# Tuning an antibody against a KH domain protein

The starting design is an antibody Fv that sits across a helical surface of its target, the ATP-dependent RNA helicase PRP5/DDX46/KHDC4 KH domain-containing protein. Every structure and every effect on binding here comes from computation, not experiment.

Target sequence: MGEHYEGELEINDFPLNARWKVTHKETLGPISEWTGAAITTRGQFFPSGKVPGPGDRKLYLFIQGPTEQSVNRAKAELKRVLEDITNPN

Starting design: VH: EVQLVESGGGLVQPGGSLRLSCAASGFTISSYRMHWVRQAPGKGLEWVAYISARKGYTSYADSVKGRFTISADTSKNTAYLQMNSLRAEDTAVYYCARTPISDPSKLALDYWGQGTLVTVSS VL: DIQMTQSPSSLSASVGDRVTITCRASQSIDDDLAWYQQKPGKAPKLLIYSASSLQSGVPSRFSGSRSGTDFTLTISSLQPEDFATYYCQQIFTRPFTFGQGTKVEIK

This is the structural model for those sequences.
Amino acid sequence: MGEHYEGELEINDFPLNARWKVTHKETLGPISEWTGAAITTRGQFFPSGKVPGPGDRKLYLFIQGPTEQSVNRAKAELKRVLEDITNPN
Amino acid sequence: EVQLVESGGGLVQPGGSLRLSCAASGFTISSYRMHWVRQAPGKGLEWVAYISARKGYTSYADSVKGRFTISADTSKNTAYLQMNSLRAEDTAVYYCARTPISDPSKLALDYWGQGTLVTVSS
Amino acid sequence: DIQMTQSPSSLSASVGDRVTITCRASQSIDDDLAWYQQKPGKAPKLLIYSASSLQSGVPSRFSGSRSGTDFTLTISSLQPEDFATYYCQQIFTRPFTFGQGTKVEIK
């Protein structure tokens, strides 16, 4: 097993454009390369007022890395992307 | 032995362009991220950009985004910084430096070149 | 952007003195901090990576430590070749910001 550390970042409740950006290969590839973490999209989107069924999860990013630092760096980069889109200047 | 040699600096008018080169020896740049860091006369260090030479992924500081382009030619083992729309505040010594790709715990700039001076003045 | 506040901006010391330089991050950066030494007219040289790990070839009188967001570079017994400017850099998230530097001068 190459990755020993894991993290999650729930993105379900972010706006559509933010969710789309952080699940897009052009965003994830550079972050994964720089941080050393693998990032995959899991779960599914649930609109406001809908609850996941048994065994389902709201949309989230699953982060795996060889060190805790790799996972933390990736999470920080993903949060920055989400914040830049939701709070543009 | 690891060496990084910058070249291409000089005097240029505002709005002008320059292309800097960073020739690497003693290692292959495809195994590293190549960075540019600048230092204005009498001032501190400012990170400018990096490229992952193998994948071509790039990142830029906001102060240069849209004006500077970092690139790499693995066949010549050389990184480049194309600087367009130059401003007086871009005046600095420009250093190239590297970080290894293979060790995510060691992201520091472990070797630096001697730098090349860029002066932007009317 | 993560701000790196370095102190003092300068200090004067004698050969043999113990010197400490601090660097404070504006938010958590884990151990993703490096220390560099720069002599006049020369490129920076890596001293410490990952907050406390000594780069190969760097004398053991240099050490680094972290307490939360406060980072310290220590020179246990200052030598003539240690008079230089020292910079910290965070490498946790882009842009990879440096502290403003600390000049260590001969007293």
């Amino acid at each position: 097993m190459g990755e020993h550390y894991e993290g999650e970042l729930e993105i379900n409740d972010f706006p559509l454009n933010a969710r789309w950006k952080v699940t897009h290969k052009e965003t994830l590839g550079p972050i994964s390369e720089w941080t050393g973490a693998a990032i995959t999209t899991r779960g599914q989107f649930f609109p406001s007022g809908k609850v996941p069924g048994p065994g389902d999860r709201k949309l989230y990013l699953f982060i795996q890395g060889p060190t805790e630092q790799s996972v933390n760096r990736a999470k920080a980069e993903l949060k920055r992307v989400l914040e830049d889109i939701t709070n543009p200047n | 032995e690891v060496q990084l040699v910058e070249s291409g600096g000089g005097l240029v008018q505002p709005g002008g362009s320059l292309r800097l080169s960073c020739a690497a020896s003693g290692f292959t740049i495809s195994s590293y991220r190549m960075h540019w860091v600048r230092q204005a006369p009498g001032k501190g260090l400012e990170w400018v950009a990096y490229i992952s030479a193998r994948k071509g992924y790039t990142s830029y500081a906001d102060s240069v985004k849209g004006r500077f382009t970092i690139s790499a030619d693995t066949s010549k083992n050389t990184a480049y910084l194309q600087m367009n729309s130059l401003r007086a505040e871009d005046t600095a010594v420009y250093y190239c430096a590297r970080t290894p790709i293979s060790d995510p715990s060691k992201l520091a700039l472990d070797y630096w070149g001697q730098g090349t001076l860029v002066t932007v003045s009317s | 952007d993560i701000q790196m506040t370095q102190s003092p901006s300068s200090l004067s010391a004698s050969v043999g003195d113990r010197v400490t330089i601090t660097c404070r991050a504006s938010q958590s950066i884990d151990d993703d901090l490096a220390w560099y030494q720069q002599k006049p007219g020369k490129a920076p040289k890596l001293l410490i990576y990952s907050a406390s790990s000594l780069q190969s070839g760097v004398p053991s009188r240099f050490s680094g430590s972290r307490s939360g967001t406060d980072f310290t570079l220590t020179i246990s017994s200052l030598q003539p070749e240690d008079f230089a400017t020292y910079y910290c850099q965070q490498i946790f998230t882009r842009p990879f910001t440096f502290g403003q530097g600390t000049k260590v001068e001969i007293k």

HC and LC mark the antibody's heavy and light chains, each numbered sequentially. Target W34 lies against HC R33, Y50 and L107 and LC F96, while its neighbour E33 makes polar bonds with HC R33 and S52. On another helix, LC F92 covers target N72, R73 and A76, and LC D32, R94 and D1 form salt bridges with target R73, E77 and R80, respectively.

Each candidate is built from, and compared with, the best design so far, called the reference.

1. Do LC D31Y and LC F92L loosen the binder's hold? Result: Yes, the predicted hold is reduced, and the reference stays. In CDR-L3, leucine keeps phenylalanine's contacts with target R73 and A76 but loses N72. The new tyrosine, like the aspartate before it, only grazes target Q69. Losing the broad phenylalanine ring may be the cost, though the two mutations are not tested separately.

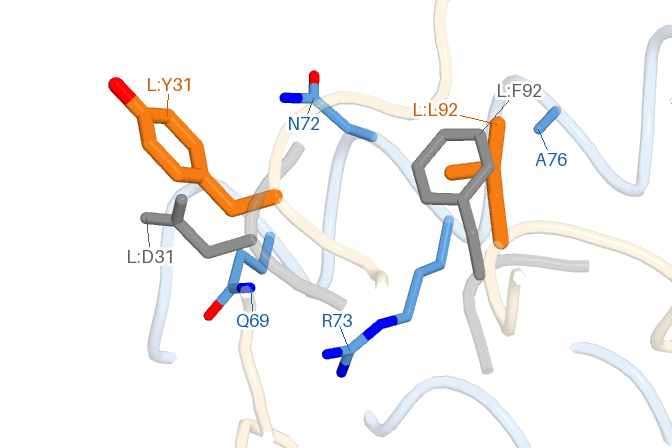
LC F92L and D31Y beside target Q69, N72, R73 and A76, with old side chains gray, new ones orange and target residues blue. Here and below, any dashes link polar atoms that lie close in one sampled model; a bond that most other predictions lack is treated as absent in the text.

2. What's the binding verdict on LC P95R? Result: Indifferent, with no real change predicted, so proline stays. Proline hardly reaches target R80, whereas arginine lies against it. That also brings two positive charges together, and their repulsion may offset the added contact.

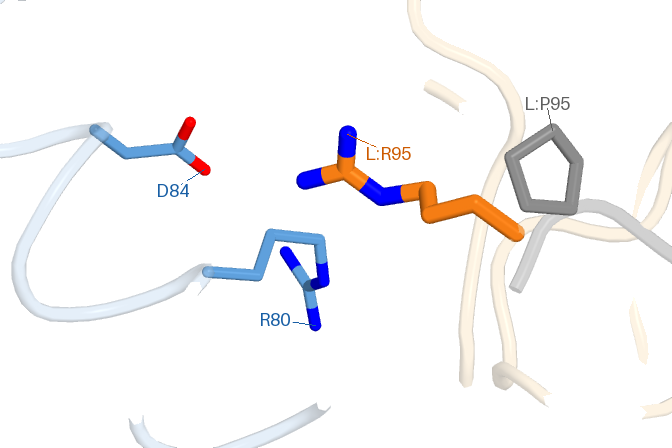
LC P95R with target R80 and D84.

3. Does LC F92E make a stronger or weaker binder? Result: Weaker in the model, so it is dropped. Glutamate still touches target R73 and A76 but loses N72, and it forms no salt bridge with R73 despite the opposite charge. This spot seems to value a broad surface over a complementary charge.

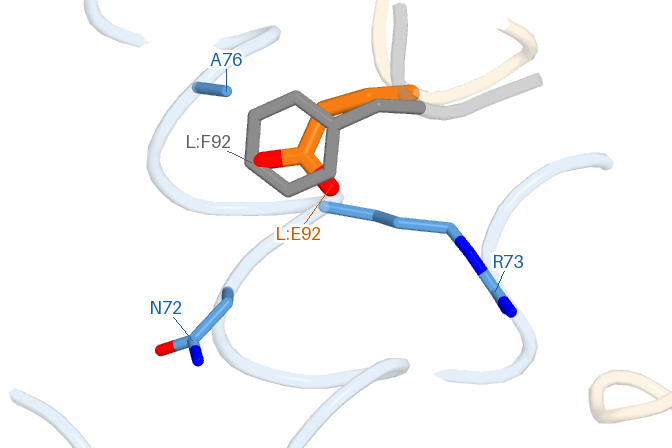
LC F92E with target N72, R73 and A76.

4. Would HC R33K, Y57N and L107I make the binder better? Result: Probably not; the prediction is worse, and the reference stands. The original arginine bonds to target E33 and touches W34, the tyrosine covers target G29, P30 and E33, and the leucine spans target W34 and R73. The candidate cannot be placed reliably on the target, so its contacts are unknown and no single mutation can be blamed.

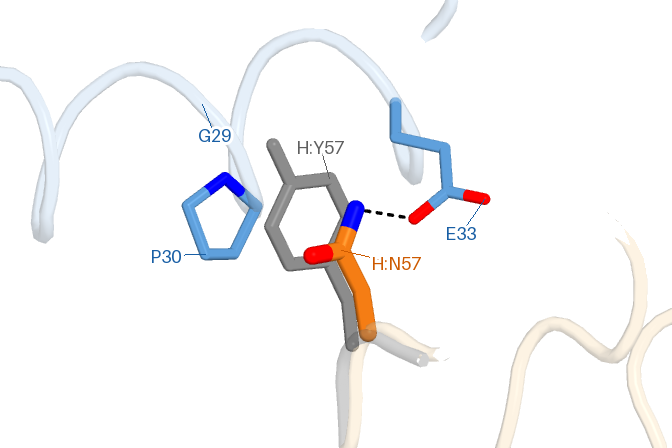
HC Y57N with target G29, P30 and E33.

5. Would the HC R33F variant bind less well than the reference? Result: No, it is predicted to bind better and becomes the reference. This CDR-H1 position gives up a salt bridge to target E33 and a hydrogen bond to its backbone, and instead lays a ring against both E33 and W34. Meanwhile HC R54 takes up a salt bridge with target E33, HC K55 meets the same residue, and LC I91 reaches target W34, although HC S52 loses some contact. The gain plausibly comes from closer packing while another arginine looks after the charge.

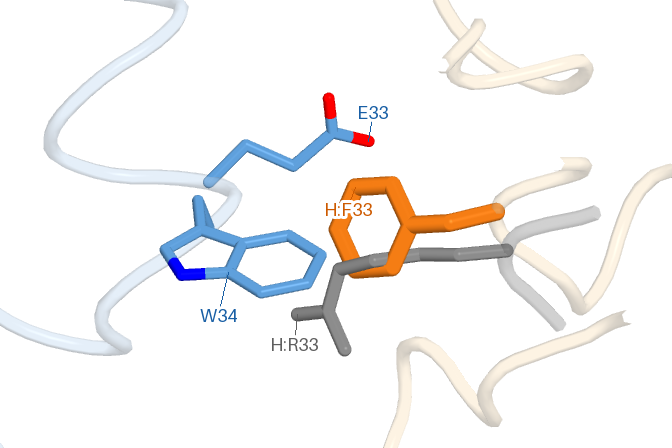
HC R33F with target E33 and W34.

6. Do HC S52H and LC D32Y weaken the hold on the target? Result: Yes, the computed hold is far weaker, and neither is kept. In the reference, the serine hydrogen-bonds to target E33 and the aspartate forms a salt bridge with target R73. Both replacements are bulkier, and tyrosine lacks the negative charge. Crowding or a lost charge pair could be responsible, but the modelled complex is too uncertain to show which.

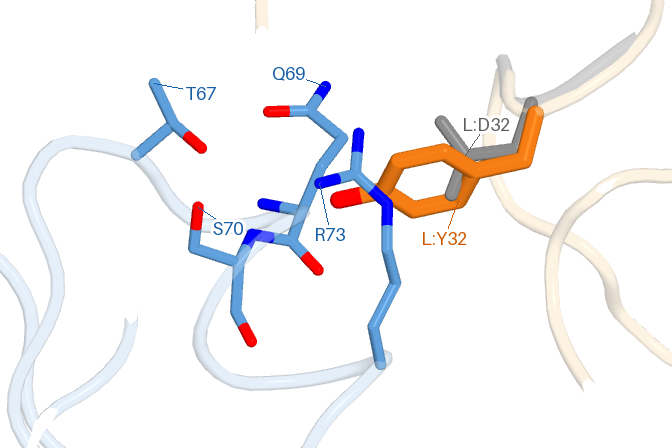
LC D32Y, with the variant laid onto the earlier design's pose, near target T67, Q69, S70 and R73.

7. What's the verdict on HC D103N with LC D30E and I91G? Result: Unfavorable, with weaker predicted binding, so the reference is unchanged. Glutamate preserves aspartate's hydrogen bond and contact with target N72, and HC position 103 has no lasting contact either way. Glycine gives up most of isoleucine's contact with target W34. That is a plausible cause, though it is not isolated and HC T99 now meets the tryptophan.

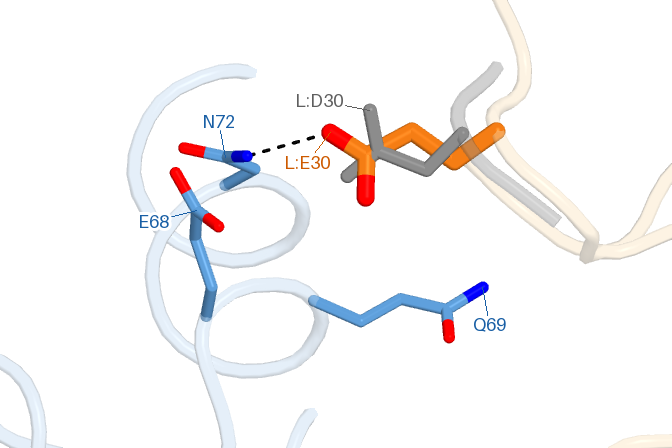
LC D30E with target E68, Q69 and N72.

8. With HC K55L and LC P95A, is the binder stronger or weaker? Result: Stronger by prediction, and both enter the reference. Leucine rests against target E33 as lysine does, and alanine, like proline, only skims target R80. The neighbours shift more: LC T93 gains contact with target R80 and LC R94 with target W34, while they lose hydrogen bonds to target E77 and R80, respectively. Removing the rigid proline may let CDR-L3 settle differently, but the credit belongs to the pair.

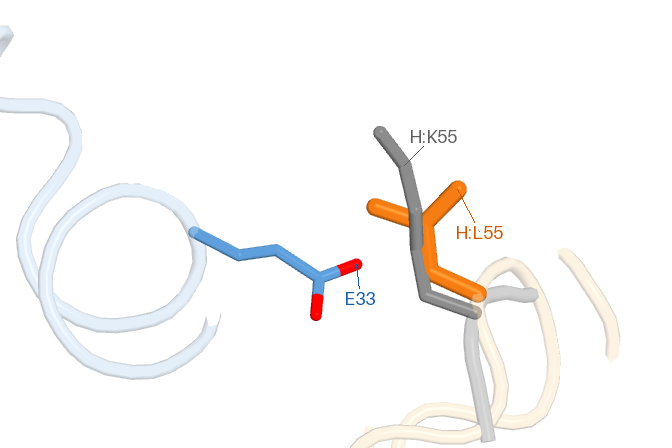
HC K55L with target E33.

9. Would LC A95R improve the binder? Result: Probably not; it looks worse in the model, so alanine stays. Arginine gains a salt bridge with target D84 but presses against the positively charged target R80, which may cost more than the bridge returns. Arginine is level with proline in candidate 2, so its effect seems to depend on what it replaces and on the surrounding design.

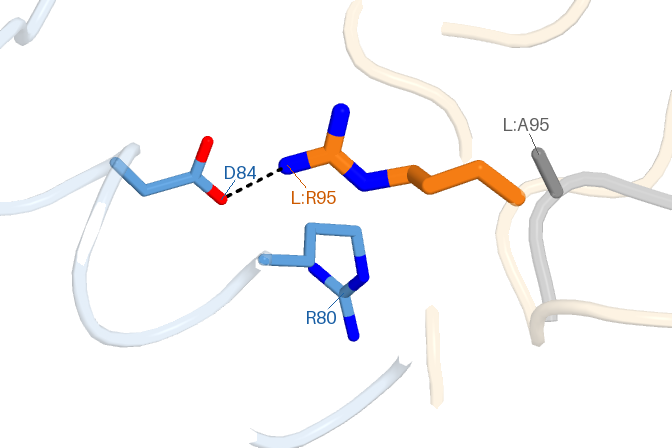
LC A95R with target R80 and D84.

10. Would a variant with HC A108I, LC D30H and LC A95R bind less well? Result: Yes, far less well by prediction, and it is set aside. Histidine touches target N72 but loses aspartate's hydrogen bond to it. Arginine again sits close to target R80, which loses its contact with LC T93, while HC position 108 has no stable contact before or after. The lost bond and the charge repulsion may add up.

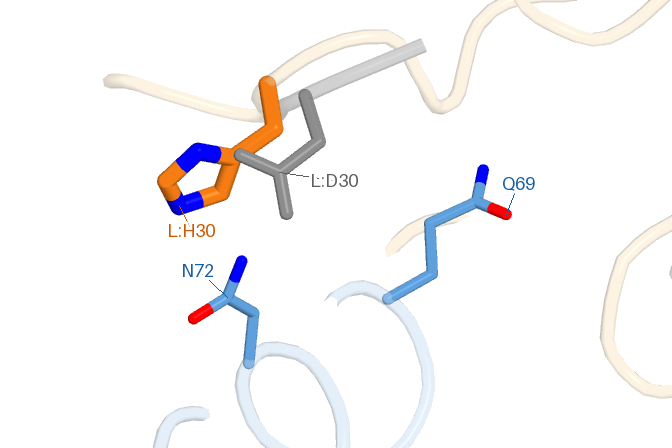
LC D30H with target Q69 and N72.

11. Does LC F92I reduce the binder's grip? Result: Yes, the modelled grip weakens, and phenylalanine remains. Isoleucine reaches the same target residues, N72, R73 and A76, though the salt bridge from LC D1 to target R80 disappears. Taken with the leucine and glutamate candidates, this suggests that reaching target N72 is not enough and that the flat aromatic ring itself suits the patch.

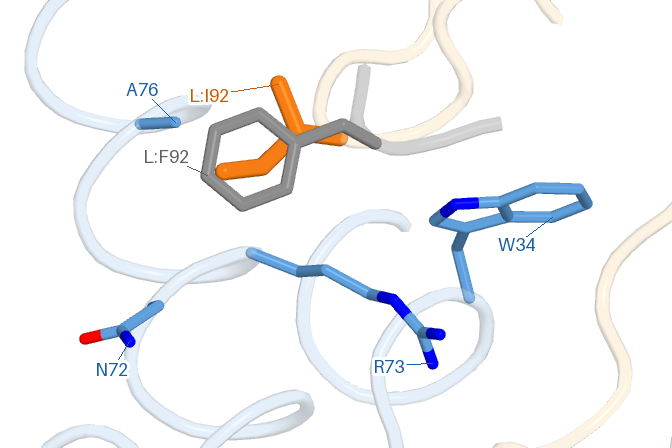
LC F92I with target W34, N72, R73 and A76.

12. What's the binding verdict on HC L55R, HC A108I and LC T93E? Result: Unfavorable, with much weaker binding predicted, so none is retained. Arginine keeps leucine's contact with target E33, and HC position 108 still has no consistent partner on the target. Glutamate turns threonine's contact with target R80 into a salt bridge, which would ordinarily look helpful. The contacts do not explain this large drop.

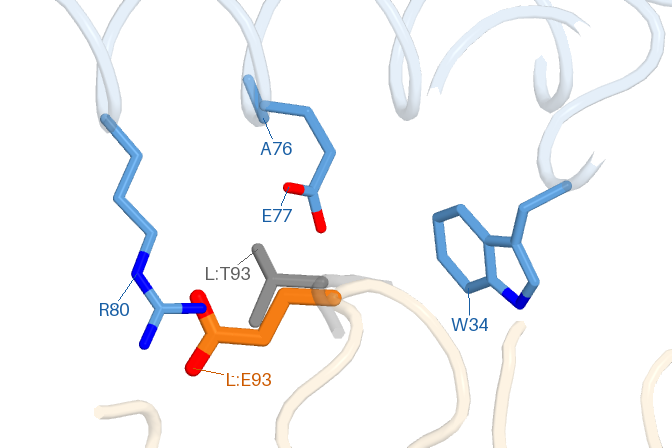
LC T93E with target W34, A76, E77 and R80.

13. Do HC D103S and LC A95R give a stronger or weaker binder? Result: Weaker, as computed, and the reference holds. Neither residue at HC position 103 engages the target steadily. The arginine again pairs with target D84 while crowding R80, and this time LC D1 and T93 both lose their contacts with that target arginine. The outcome resembles that of LC A95R alone, so it says little about the serine.

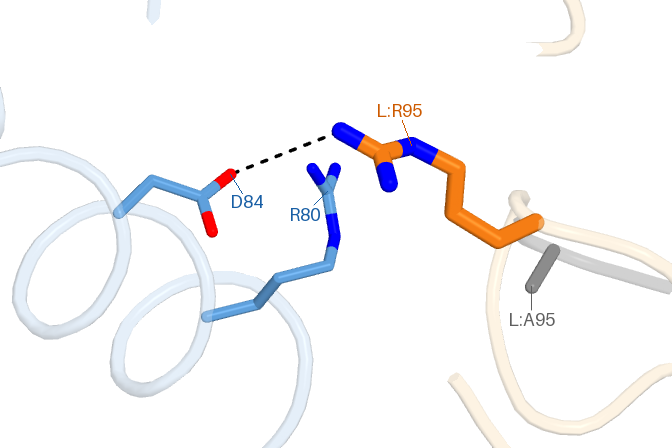
LC A95R beside target R80 and D84.

14. Would LC F96D make the binder better? Result: Probably not; the prediction is far worse, and the mutation is discarded. Phenylalanine lies against target W34, whereas aspartate scarcely reaches it, and LC D1 and T93 also let go of target R80. Swapping an aromatic ring for a short, charged group likely removes important hydrophobic packing around the tryptophan.

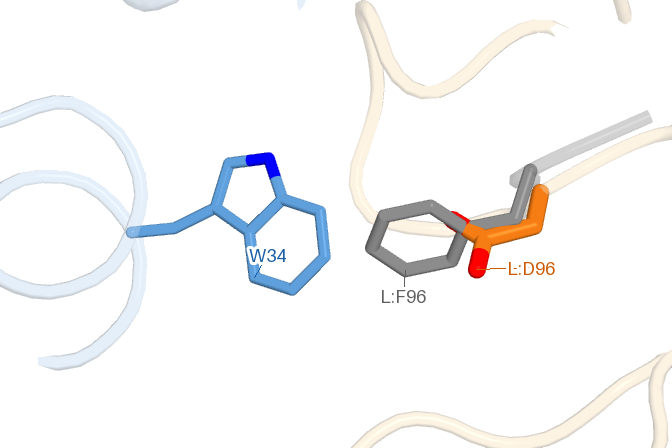
LC F96D with target W34.

15. Would HC K106A with LC A95R bind less well than the reference? Result: Yes, predicted binding is far weaker, so neither goes forward. The arginine repeats its salt bridge to target D84 and its close approach to R80, and LC T93 loses contact there. The drop is larger than with LC A95R alone, which hints at an indirect role for HC K106, since neither lysine nor alanine keeps up a target contact.

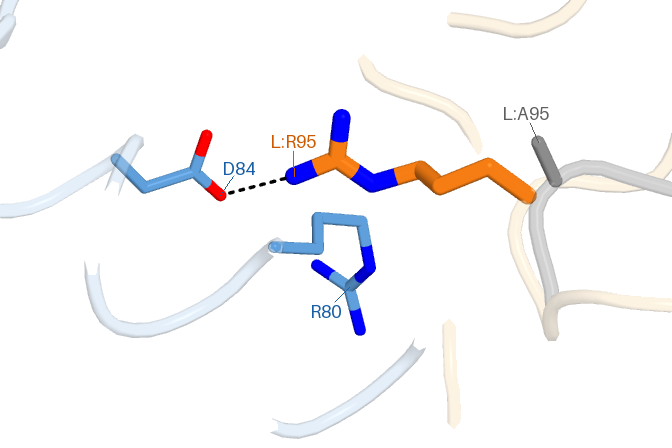
LC A95R near target R80 and D84.

16. Do HC D103S, P104G and S105R loosen the hold on the target? Result: No, the predicted hold becomes firmer, and this candidate becomes the reference. The backbone hydrogen bond from HC P104 to target R73 disappears, and none of the new CDR-H3 residues makes a lasting target contact. The contacts therefore do not explain the gain. Altered loop flexibility or charge might, but no single mutation can be credited.

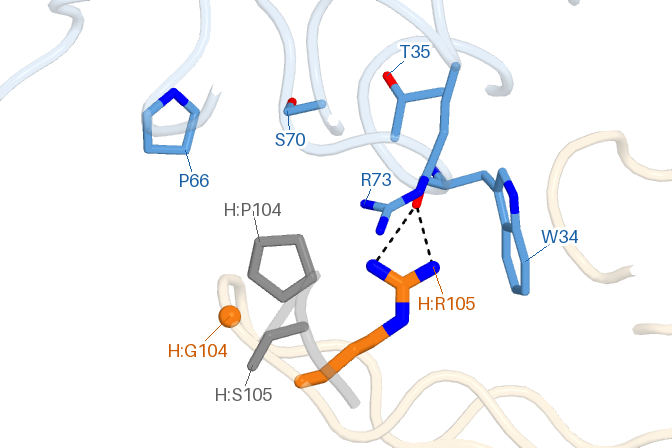
HC P104G and S105R with target W34, T35, P66, S70 and R73.

Candidate 16 is the best design overall, with a confidently modelled interface and far better predicted binding than the start. It carries HC R33F, K55L, D103S, P104G and S105R, together with LC P95A.

Final design: VH: EVQLVESGGGLVQPGGSLRLSCAASGFTISSYFMHWVRQAPGKGLEWVAYISARLGYTSYADSVKGRFTISADTSKNTAYLQMNSLRAEDTAVYYCARTPISSGRKLALDYWGQGTLVTVSS VL: DIQMTQSPSSLSASVGDRVTITCRASQSIDDDLAWYQQKPGKAPKLLIYSASSLQSGVPSRFSGSRSGTDFTLTISSLQPEDFATYYCQQIFTRAFTFGQGTKVEIK

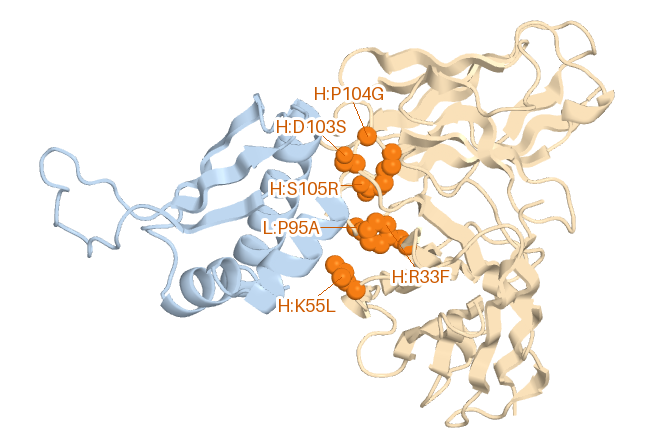
The whole final complex, with the target pale blue, the binder pale orange and side chains that differ from the start shown as orange spheres.

So what does this target want? The predictions favor hydrophobic company for target W34: aromatic rings at HC 33 and LC 96, supported by HC L107 and LC I91. They also favor phenylalanine at LC 92, spread across target N72, R73 and A76. HC Y57 covers target G29, P30 and E33, and HC L55 adds contact with that glutamate.

Around this packing, the favored design keeps its polar partners: HC S52 and R54 for target E33, LC D30 for target N72, LC D32 for target R73, LC R94 for target E77 and LC D1 for target R80. None of these is mutated alone, so their individual worth is less certain.

The predictions argue against an acidic or aliphatic replacement at LC 92, aspartate at LC 96, and arginine in place of the small alanine at LC 95, next to target R80. They also caution against judging a mutation by its salt bridges: a position can gain one while predicted binding falls, or trade one for aromatic packing while it rises.